# Mutating a nanobody against an RsuA/RluA-like pseudouridine synthase

The target was a pseudouridine synthase RsuA/RluA-like domain-containing protein from candidate phyla bacteria, or possibly one domain of it. The binding site spread across helix, strand and loop residues.

Target sequence: MIYSNQNYTLLRKPNGIASTFGGQQSILDYFEDSQQLQTILNNSDFDQYQSYCYLDGYTKQNADTFLHNQTTQFTKEQEYGLLNRLDNDTGGFLYFAKNIESYQFYKEQQHKGTIQKMYLAEVHGNPFFTSKEKILTIETPIMHHRSDDQKMIVVTDEKDKIQGRGEPHHVSTTIELISYNQERNTSLLHVLIHKGIRHQIRIHCKSIGAPIVGDKLYGPKTPISDTLHLRSIGMK

Starting nanobody (VHH, 115 residues): EVQLVESGGGLVQAGESLRLSCAASGSISELLEMGWYRQPPGKQREGVAAISDLGVTMYAESVKGRFAISKANAKNTVYLQMNSLRPEDTAVYYCKVGDSRGTYWGQGTQVTVSS

Backbone model:
């Protein structure tokens, strides 16, 4: 549940919990007790996807060692060295820098756009049924919804900008088919992004007719799962 | 129960055009995608074109630039405009509609392109 290398530690965040401080209970609020933290991390439903995770060079670490390092190296205001955020409903890896040097290096690489962020997603349908290729890059611009603070929109036409606010974000999401399940009519995807914006993977998948299973915001109103089938599986 | 009504097939000469339509009716909760498959004589069924509920289109390489998919949301209808038809486009064309529960298929409409 906790994995370390020389520079970083990974926590496997369960679905339904915030990544950092704010209006609701977050992973960081459990940093006061190593046993509480370990208990929360053990409640992840991600074990069936473990083989897809990018863990080369990482070994297991205990919560006591992790918390001692992070509270020694970082303040609460520095989020104890937290490097990335996941949506509340998104499970998977939160990255923590083990020291200030690794923190600064990551932030520099993130600013340069060289960080690769990998996800596993289960989507409705088969987005590749018209193509022999099993990889697709989605670059449709994304805006915040004009009046609904929770929603994002895609811009396929200039007139779509009326439904949004601010400037369009130009980002790319690359999806690759791992497998298609005929009985469920769902596909398992490897997903690659660089600098992510809010709901990027979710709205891009929706935009091509393949919303993520369990997506209560962009998917069907009667979902086939209570949990969002999107997981962070690594960065490099 | 979802019902799909296909129309617009027929016999045409190479270089001519046809427009297929497919209207979906019945217990349609939320359509996620609509599209077309085809089955050429003696070959397996293959995907031709798809359109999402947000209007994003995708095409098989063999039909890009010649075929255009569109939809009329108010009627739950998808269209396939087939221009510059070739004998190789001869097939039974099947409408496909998908929602969160599964995929629904039409009975198919024959398109025959003579040389």
């Amino acid at each position: 549940m906790i994995y370390s290398n020389q520079n970083y530690t990974l926590l496997r965040k369960p679905n339904g919990i915030a990544s950092t401080f704010g209006g609701q209970q977050s992973i960081l609020d459990y940093f006061e007790d190593s046993q509480q933290l370990q208990t929360i991390l053990n409640n992840s439903d991600f074990d069936q996807y473990q083989s897809y995770c990018y863990l080369d060079g990482y070994t297991k670490q205990n919560a006591d060692t992790f918390l001692h390092n992070q509270t020694t190296q970082f303040t609460k205001e520095q989020e104890y060295g937290l490097l990335n955020r996941l949506d509340n409903d998104t499970g998977g890896f939160l990255y923590f820098a083990k020291n200030i040097e690794s923190y600064q290096f990551y932030k520099e690489q993130q600013h340069k756009g060289t960080i690769q962020k990998m996800y596993l997603a289960e989507v409705h349908g088969n987005p590749f049924f018209t193509s022999k290729e099993k990889i697709l890059t989605i670059e449709t611009p994304i805006m915040h919804h004009r009046s609904d603070d929770q929603k994002m929109i895609v811009v396929t036409d200039e007139k779509d900008k009326i439904q949004g606010r601010g400037e369009p974000h130009h980002v790319s999401t690359t999806i690759e088919l791992i497998s298609y399940n005929q009985e469920r009519n769902t596909s398992l995807l490897h997903v690659l992004i660089h600098k992510g914006i809010r709901h990027q993977i979710r709205i891009h998948c929706k935009s091509i007719g393949a919303p993520i299973v369990g997506d209560k915001l962009y998917g069907p109103k009667t979902p086939i799962s209570d949990t969002l089938h999107l997981r962070s599986i690594g960065m490099k | 129960e979802v019902q799909l009504v296909e129309s617009g097939g027929g016999l045409v000469q190479a270089g001519e055009s046809l427009r297929l339509s497919c209207a979906a009716s019945g217990s349609i909760s939320e359509l996620l995608e609509m599209g077309w498959y085809r089955q050429p004589p003696g070959k397996q069924r293959e995907g031709v074109a798809a359109i999402s509920d947000l209007g994003v289109t995708m095409y098989a390489e063999s039909v890009k630039g010649r075929f255009a998919i569109s939809k009329a949301n108010a009627k739950n209808t998808v269209y396939l405009q087939m221009n510059s038809l070739r004998p190789e486009d001869t097939a039974v064309y099947y409408c496909k509609v998908g929602d969160s529960r599964g995929t629904y298929w039409g009975q198919g409409t024959q398109v025959t392109v003579s040389s």

Numbering runs sequentially along each chain and follows no antibody scheme. All structures and mutation effects here came from computational prediction, and none was measured.

In the starting model, the binder's CDR2 lay against the target's helical Lys206, Ser207 and Ile208, with a salt bridge from binder Asp53 to Lys206. Binder Tyr37 and Ala50 met target Phe129 on a loop, while CDR1 and CDR3 reached another loop around target Pro220. Every mutation below is in the binder, and "the parent" means the best design at that point.

## Design 1: p.Ser29Phe

Adding p.Ser29Phe was predicted to make binding tighter. Ser29 in CDR1 had no steady contact, and the phenylalanine only grazed target Thr222. A larger side chain may have covered a little more of that loop, but so light a contact hardly explains the gain. This design became the parent.

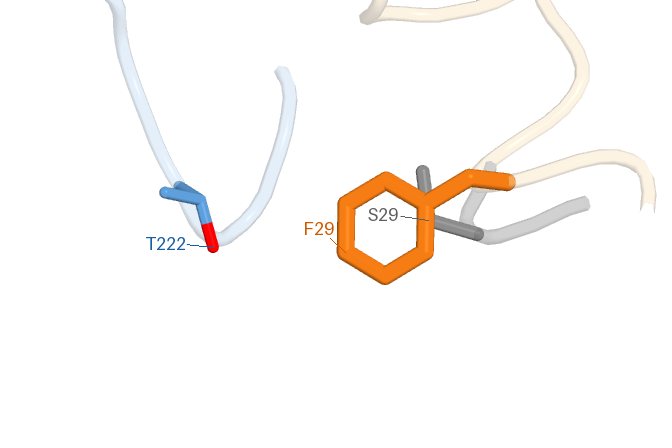
Close-up of p.Ser29Phe near target Thr222, with the old side chain gray, the new one orange and target residues blue. The close-ups each come from a single predicted structure, whose polar contacts are dashed; the description keeps to bonds found in a majority of the models.

## Design 2: p.Ser52Trp/p.Leu54Lys

The binder bearing p.Ser52Trp/p.Leu54Lys was predicted to stick far worse than the parent. In CDR2, Ser52 had hydrogen-bonded to the backbone of target Ser207 and rested against Ile208, while binder Leu54 lay on target Lys206 and Ser207. The mutant could not be placed reliably. Tryptophan may have been too bulky, or the lysine repelled by target Lys206. Neither was kept.

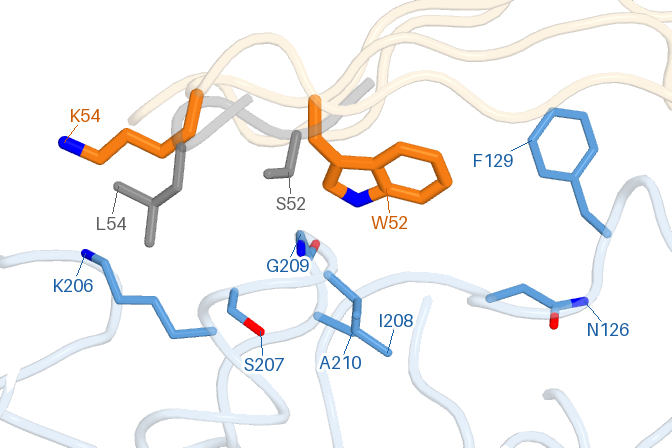
Close-up of p.Ser52Trp/p.Leu54Lys with target Phe129, Lys206, Ser207 and Ile208.

## Design 3: p.Gly98Tyr

Basically, p.Gly98Tyr pushed predicted binding downward. Gly98 in CDR3 had no lasting contact, whereas tyrosine leaned on target His124 and Gly125 and hydrogen-bonded to the Gly125 backbone. Those added contacts don't explain a loss, though taking a hydroxyl out of water or restricting a glycine's backbone can carry a cost. The parent stayed.

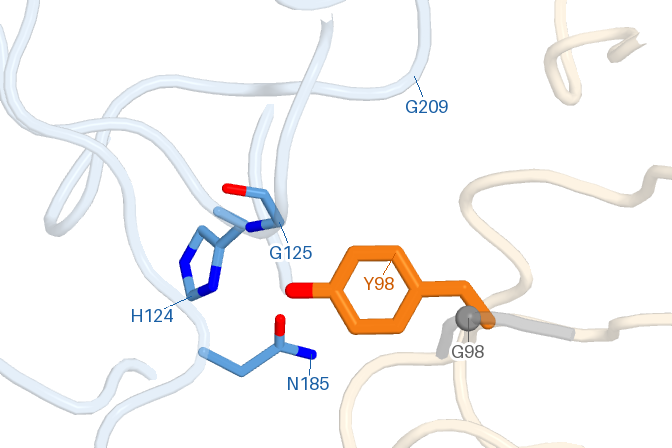
Close-up of p.Gly98Tyr with target His124, Gly125, Asn185 and Gly209.

## Design 4: p.Glu30Asp

In the prediction, the p.Glu30Asp variant looked like a worse binder than the parent. Both acids at this CDR1 position sat against target Pro220 and Lys221 and hydrogen-bonded to the Lys221 backbone. Aspartate keeps the charge but is one methylene shorter, and the unchanged contacts left the decline unexplained. The design was dropped.

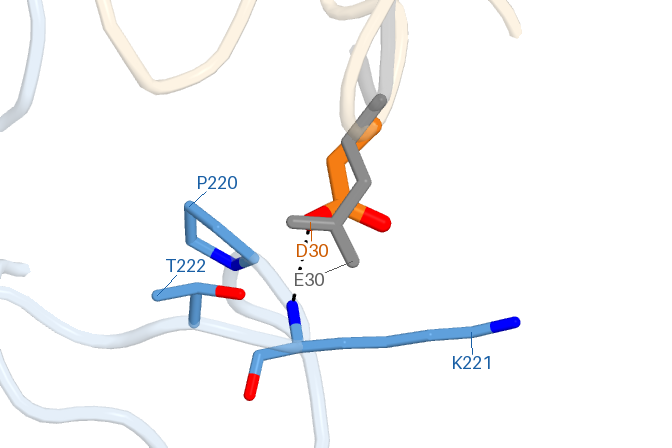
Close-up of p.Glu30Asp with target Pro220, Lys221 and Thr222.

## Design 5: p.Glu33Gln/p.Ser100Lys

Introducing p.Glu33Gln/p.Ser100Lys gave looser computed binding. Glu33 in CDR1 had brushed target Gly209, and glutamine reached Phe129 instead. In CDR3, Lys100 kept serine's contact with target Pro220 and extended to Thr222, hydrogen-bonding to its backbone. However, binder Glu30 came off Pro220, so the longer side chain may have disturbed an existing fit. The parent was retained.

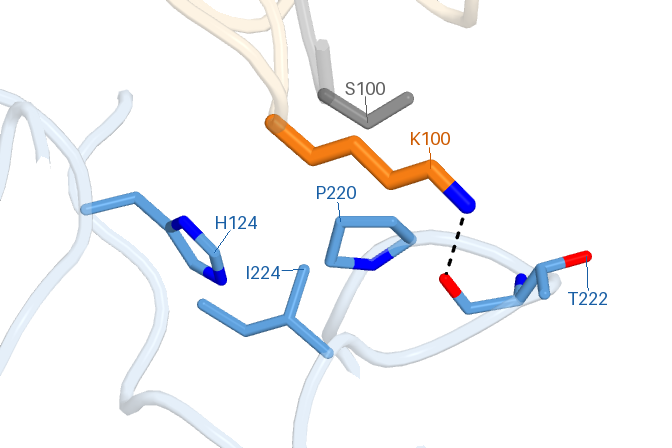
Close-up of p.Ser100Lys with target His124, Pro220, Thr222 and Ile224.

## Design 6: p.Leu54Lys/p.Lys96Asn/p.Ser100Ala

Adding p.Leu54Lys/p.Lys96Asn/p.Ser100Ala made modelled binding far weaker, and no dependable arrangement of the complex emerged. In the parent, Leu54 had covered target Lys206 and Ser207, binder Ser100 had met target Pro220, and binder Lys96 had no stable partner. Lys54 was shared with design 2, which suggests a charge conflict with target Lys206, but it was never tested alone. All three were discarded.

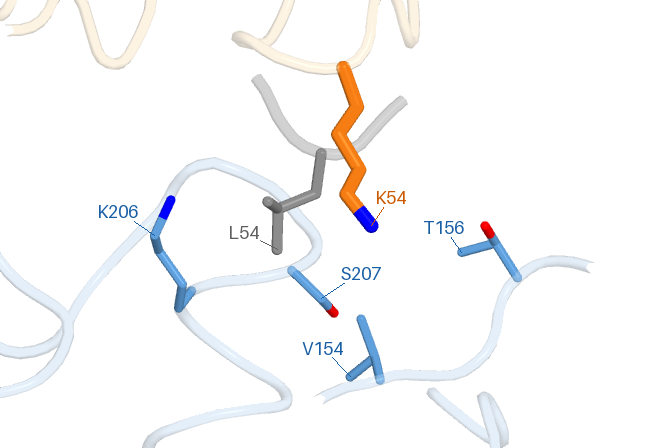
Close-up of p.Leu54Lys with target Val154, Thr156, Lys206 and Ser207.

## Design 7: p.Glu33Gly/p.Ser100Thr

The binder bearing p.Glu33Gly/p.Ser100Thr was expected to stick about as well as the parent. Gly33 gave up the faint contact with target Gly209, and Thr100 met target Pro220 as serine had. Binder Tyr37 and Gly47 lost their hold on target Phe129, and binder Thr103 lost its hydrogen bond to target Asn185. Why these losses cost so little was unclear. The parent stayed.

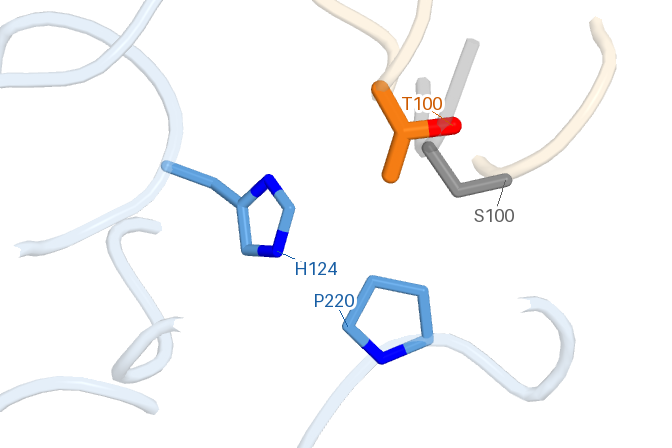
Close-up of p.Ser100Thr with target His124 and Pro220.

## Design 8: p.Glu33Ser/p.Met58Arg

Together, p.Glu33Ser/p.Met58Arg pushed predicted binding sharply upward. Met58 in CDR2 had only skimmed target Pro127, Thr130, Leu136 and Ile208. Arginine hydrogen-bonded to the Pro127 backbone and settled against Phe129 and Leu136. That chemistry suits the patch, since arginine's aliphatic stem can lie on hydrophobic side chains while its tip donates to a carbonyl.

Binder Ser33 brushed target Gly209 just as glutamate had. The contacts therefore pointed toward Arg58, although removing the charge at position 33 could also have helped. Both joined Phe29 in the new parent.

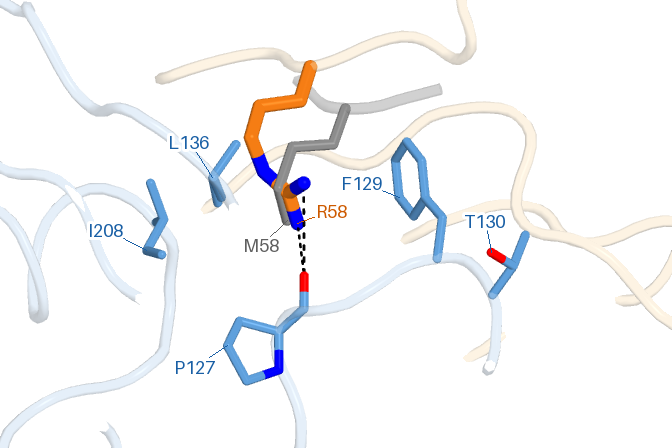
Close-up of p.Met58Arg with target Pro127, Phe129, Thr130, Leu136 and Ile208.

## Design 9: p.Ser33Trp/p.Val56Ser/p.Gly98Lys

As modelled, the p.Ser33Trp/p.Val56Ser/p.Gly98Lys variant looked like a far worse binder than the parent. Val56 in CDR2 had rested on target Thr156 and Ser207, while binder Ser33 and Gly98 made little or no contact. The mutant's placement was too uncertain to read. Added bulk, lost hydrophobic contact or a new charge could each have been responsible, and none was carried forward.

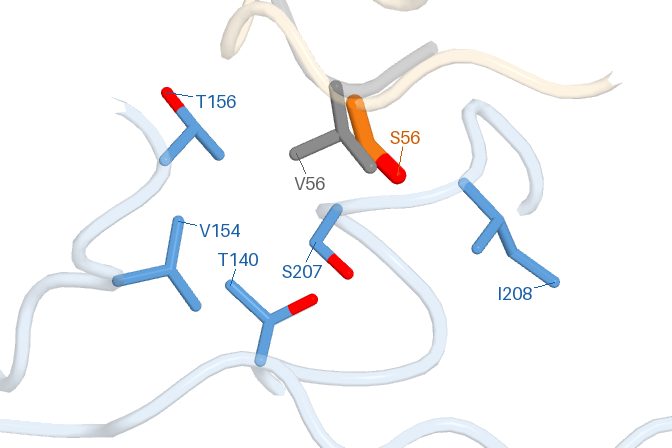
Close-up of p.Val56Ser with target Thr156, Ser207 and Ile208.

## Design 10: p.Glu30Asp/p.Gly98Tyr

With p.Glu30Asp/p.Gly98Tyr introduced, computed binding held about steady. Asp30 preserved the contacts with target Pro220 and Lys221, and binder Tyr98 again met target His124 and hydrogen-bonded to the Gly125 backbone. Each mutation had been unfavorable alone in the earlier parent, so their effects apparently depended on each other or on the surrounding sequence. The parent was unchanged.

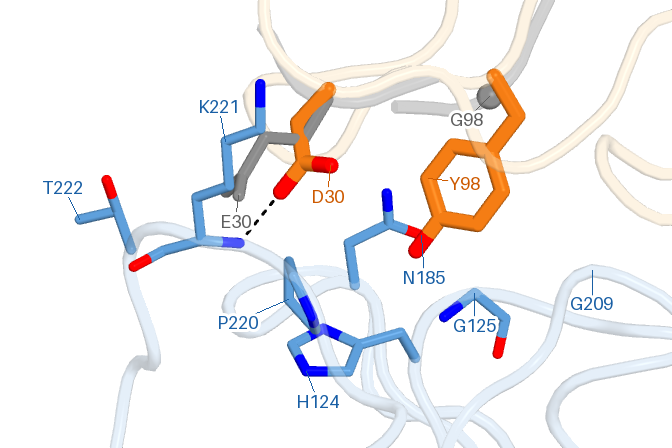
Close-up of p.Glu30Asp/p.Gly98Tyr with target His124, Gly125, Pro220 and Lys221.

## Design 11: p.Val56Tyr

Adding p.Val56Tyr was predicted to make binding far weaker. Tyrosine left valine's place on target Thr156 and Ser207 for Ile208. Binder Leu54 traded its contact with target Val154 for a backbone hydrogen bond to Thr156, and binder Arg58 gained contact with target Pro127. Meanwhile, the backbone hydrogen bond between binder Gly47 and target Phe129 disappeared. The ring was probably too large to fit without shifting the interface, and valine stayed.

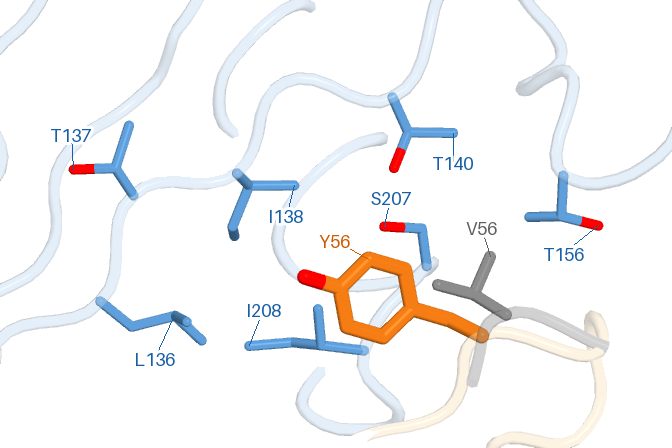
Close-up of p.Val56Tyr with target Thr156, Ser207 and Ile208.

## Design 12: p.Glu30Asp/p.Gly98Tyr/p.Thr103Ser

The binder bearing p.Glu30Asp/p.Gly98Tyr/p.Thr103Ser was predicted to stick about as well as the parent. Asp30 and Tyr98 repeated their contacts from design 10, and Ser103 in CDR3 grazed target Asn185 as threonine had. Comparing the two designs suggested that threonine's methyl group mattered little. This design was not adopted.

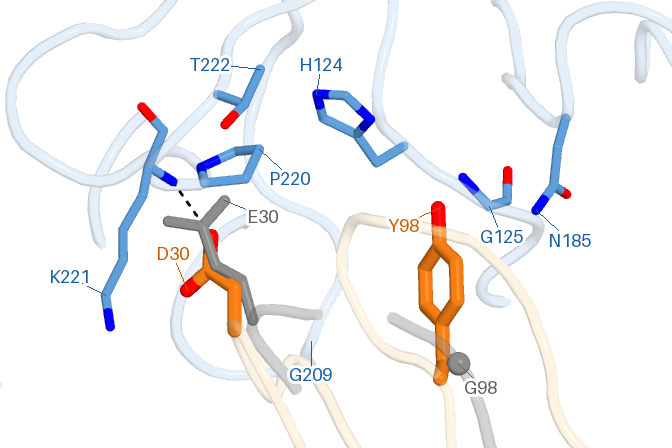
Close-up of p.Glu30Asp/p.Gly98Tyr with target His124, Gly125, Asn185, Pro220 and Lys221.

## Design 13: p.Glu30Asp/p.Gly98Phe/p.Gly102Ala

In short, p.Glu30Asp/p.Gly98Phe/p.Gly102Ala pushed predicted binding upward. Where glycine had no steady contact, Phe98 lay on target His124 and Gly125, without tyrosine's hydrogen bond. Binder Asp30 kept glutamate's contacts, and Ala102 in CDR3 lost a glancing contact with target Asn185. Binder Phe29 now also rested against target Lys221 and hydrogen-bonded to it through its own backbone.

Only the missing hydroxyl and Ala102 separated this from design 10. A nonpolar ring may have suited the patch better, or alanine may have stiffened CDR3. All three mutations entered the parent.

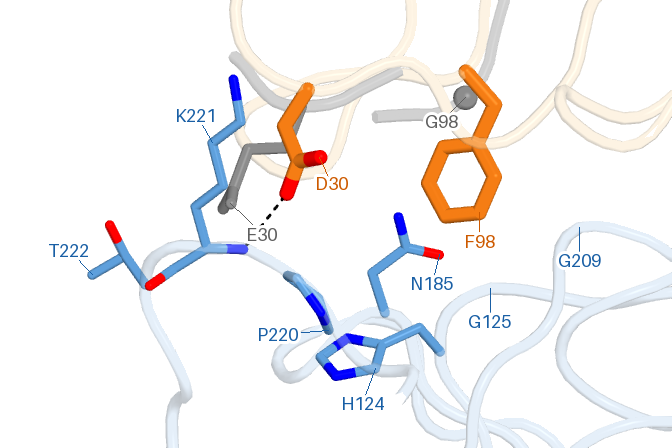
Close-up of p.Glu30Asp/p.Gly98Phe with target His124, Gly125, Pro220 and Lys221.

## Design 14: p.Gly55Thr/p.Arg58Asp

The p.Gly55Thr/p.Arg58Asp variant looked like a far worse binder than the parent in the prediction. Thr55 in CDR2 turned a light touch on target Thr156 into a hydrogen bond. Binder Asp58 still met target Phe129 but lost arginine's contacts with Pro127, Leu136 and Ile208, and the backbone hydrogen bonds from binder Phe29 and Gly47 also went. Aspartate is short and cannot donate to a carbonyl, which plausibly outweighed the new bond. Neither mutation was kept.

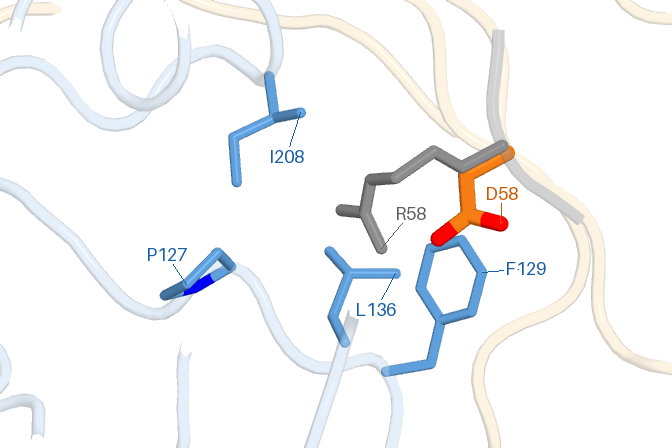
Close-up of p.Arg58Asp with target Pro127, Phe129, Leu136 and Ile208.

## Design 15: p.Arg58Leu/p.Tyr59Pro

Introducing p.Arg58Leu/p.Tyr59Pro gave much looser modelled binding. Leu58 replaced arginine's contacts with a backbone hydrogen bond to target Thr130, and position 59 shifted its faint contact from target Phe129 to Thr130. Binder Tyr37 regained target Phe129, but binder Leu54 left target Val154. Losing arginine was a likely cause, though proline could also have distorted the local backbone. The parent stood.

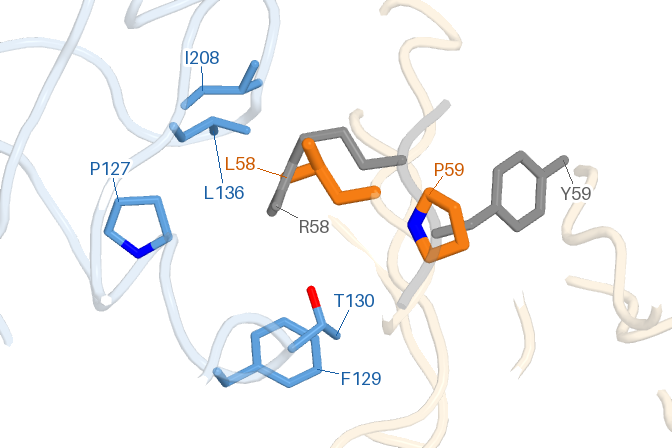
Close-up of p.Arg58Leu/p.Tyr59Pro with target Pro127, Phe129, Thr130 and Leu136.

## Design 16: p.Phe29Tyr/p.Asp30Tyr/p.Ser33Asn

Adding p.Phe29Tyr/p.Asp30Tyr/p.Ser33Asn made computed binding far weaker. Phe29 and Asp30 had both held target Lys221, and neither tyrosine did. Tyr29 hydrogen-bonded to the backbone of target Thr222, while Tyr30 bonded to target Lys206 and the Tyr218 backbone and lay over Gly219 and Pro220. Binder Asn33 only brushed target Ile208 and Gly209, and binder Gly47 lost its bond to target Phe129. The new hydrogen bonds apparently did not repay the rearrangement, and the design was dropped.

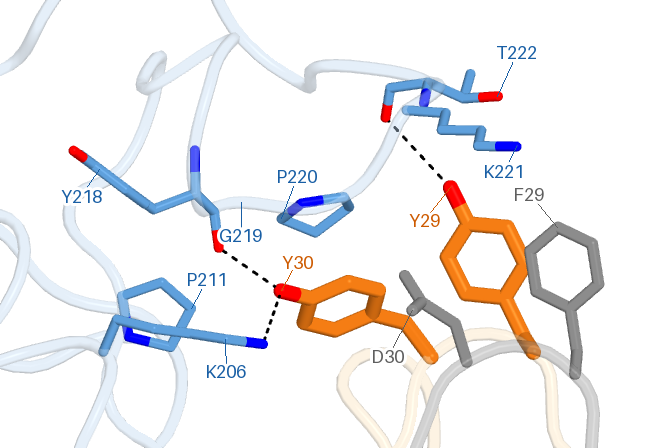
Close-up of p.Phe29Tyr/p.Asp30Tyr with target Lys206, Tyr218, Pro220, Lys221 and Thr222.

## The final design

Design 13 was the best overall and was predicted to bind far better than the start. It carried p.Ser29Phe/p.Glu30Asp/p.Glu33Ser/p.Met58Arg/p.Gly98Phe/p.Gly102Ala, and its interface was modelled with confidence.

Final sequence: EVQLVESGGGLVQAGESLRLSCAASGSIFDLLSMGWYRQPPGKQREGVAAISDLGVTRYAESVKGRFAISKANAKNTVYLQMNSLRPEDTAVYYCKVFDSRATYWGQGTQVTVSS

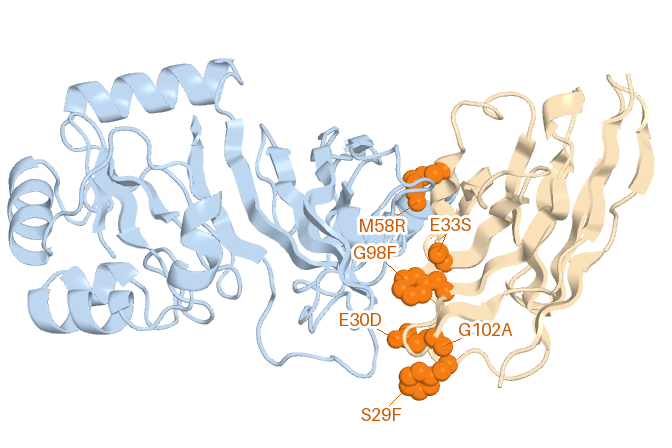
The whole final complex, with the target pale blue, the binder pale orange and side chains that differ from the start as orange spheres.

## What this target wants from a binder

At the target helix, the predictions favored keeping the original CDR2 residues: a small hydrogen-bonding Ser52, an acidic Asp53 opposite target Lys206, and aliphatic Leu54 and Val56. At the target's Phe129 loop, they favored a long hydrogen-bond donor, binder Arg58, which arrived together with a small, neutral Ser33. Binder Ala50 and the Gly47 backbone also held that loop.

At target Pro220 and Lys221, the preferred binder had an aromatic Phe29, an acid at position 30 and a small Ser100, though aspartate was never shown to beat glutamate. Binder Phe98 covered target His124 and Gly125 and was favored in combination with Asp30 and Ala102, whereas no Tyr98 design improved on its parent.

The clearest thing to avoid was a bulky tyrosine at binder position 56. The predictions also disfavored designs containing Trp52, Lys54, a replacement for Arg58, or tyrosines at both 29 and 30, although all of those came with other mutations. Several weaker designs gained hydrogen bonds, so the predictions generally favored new contacts only when the existing fit survived.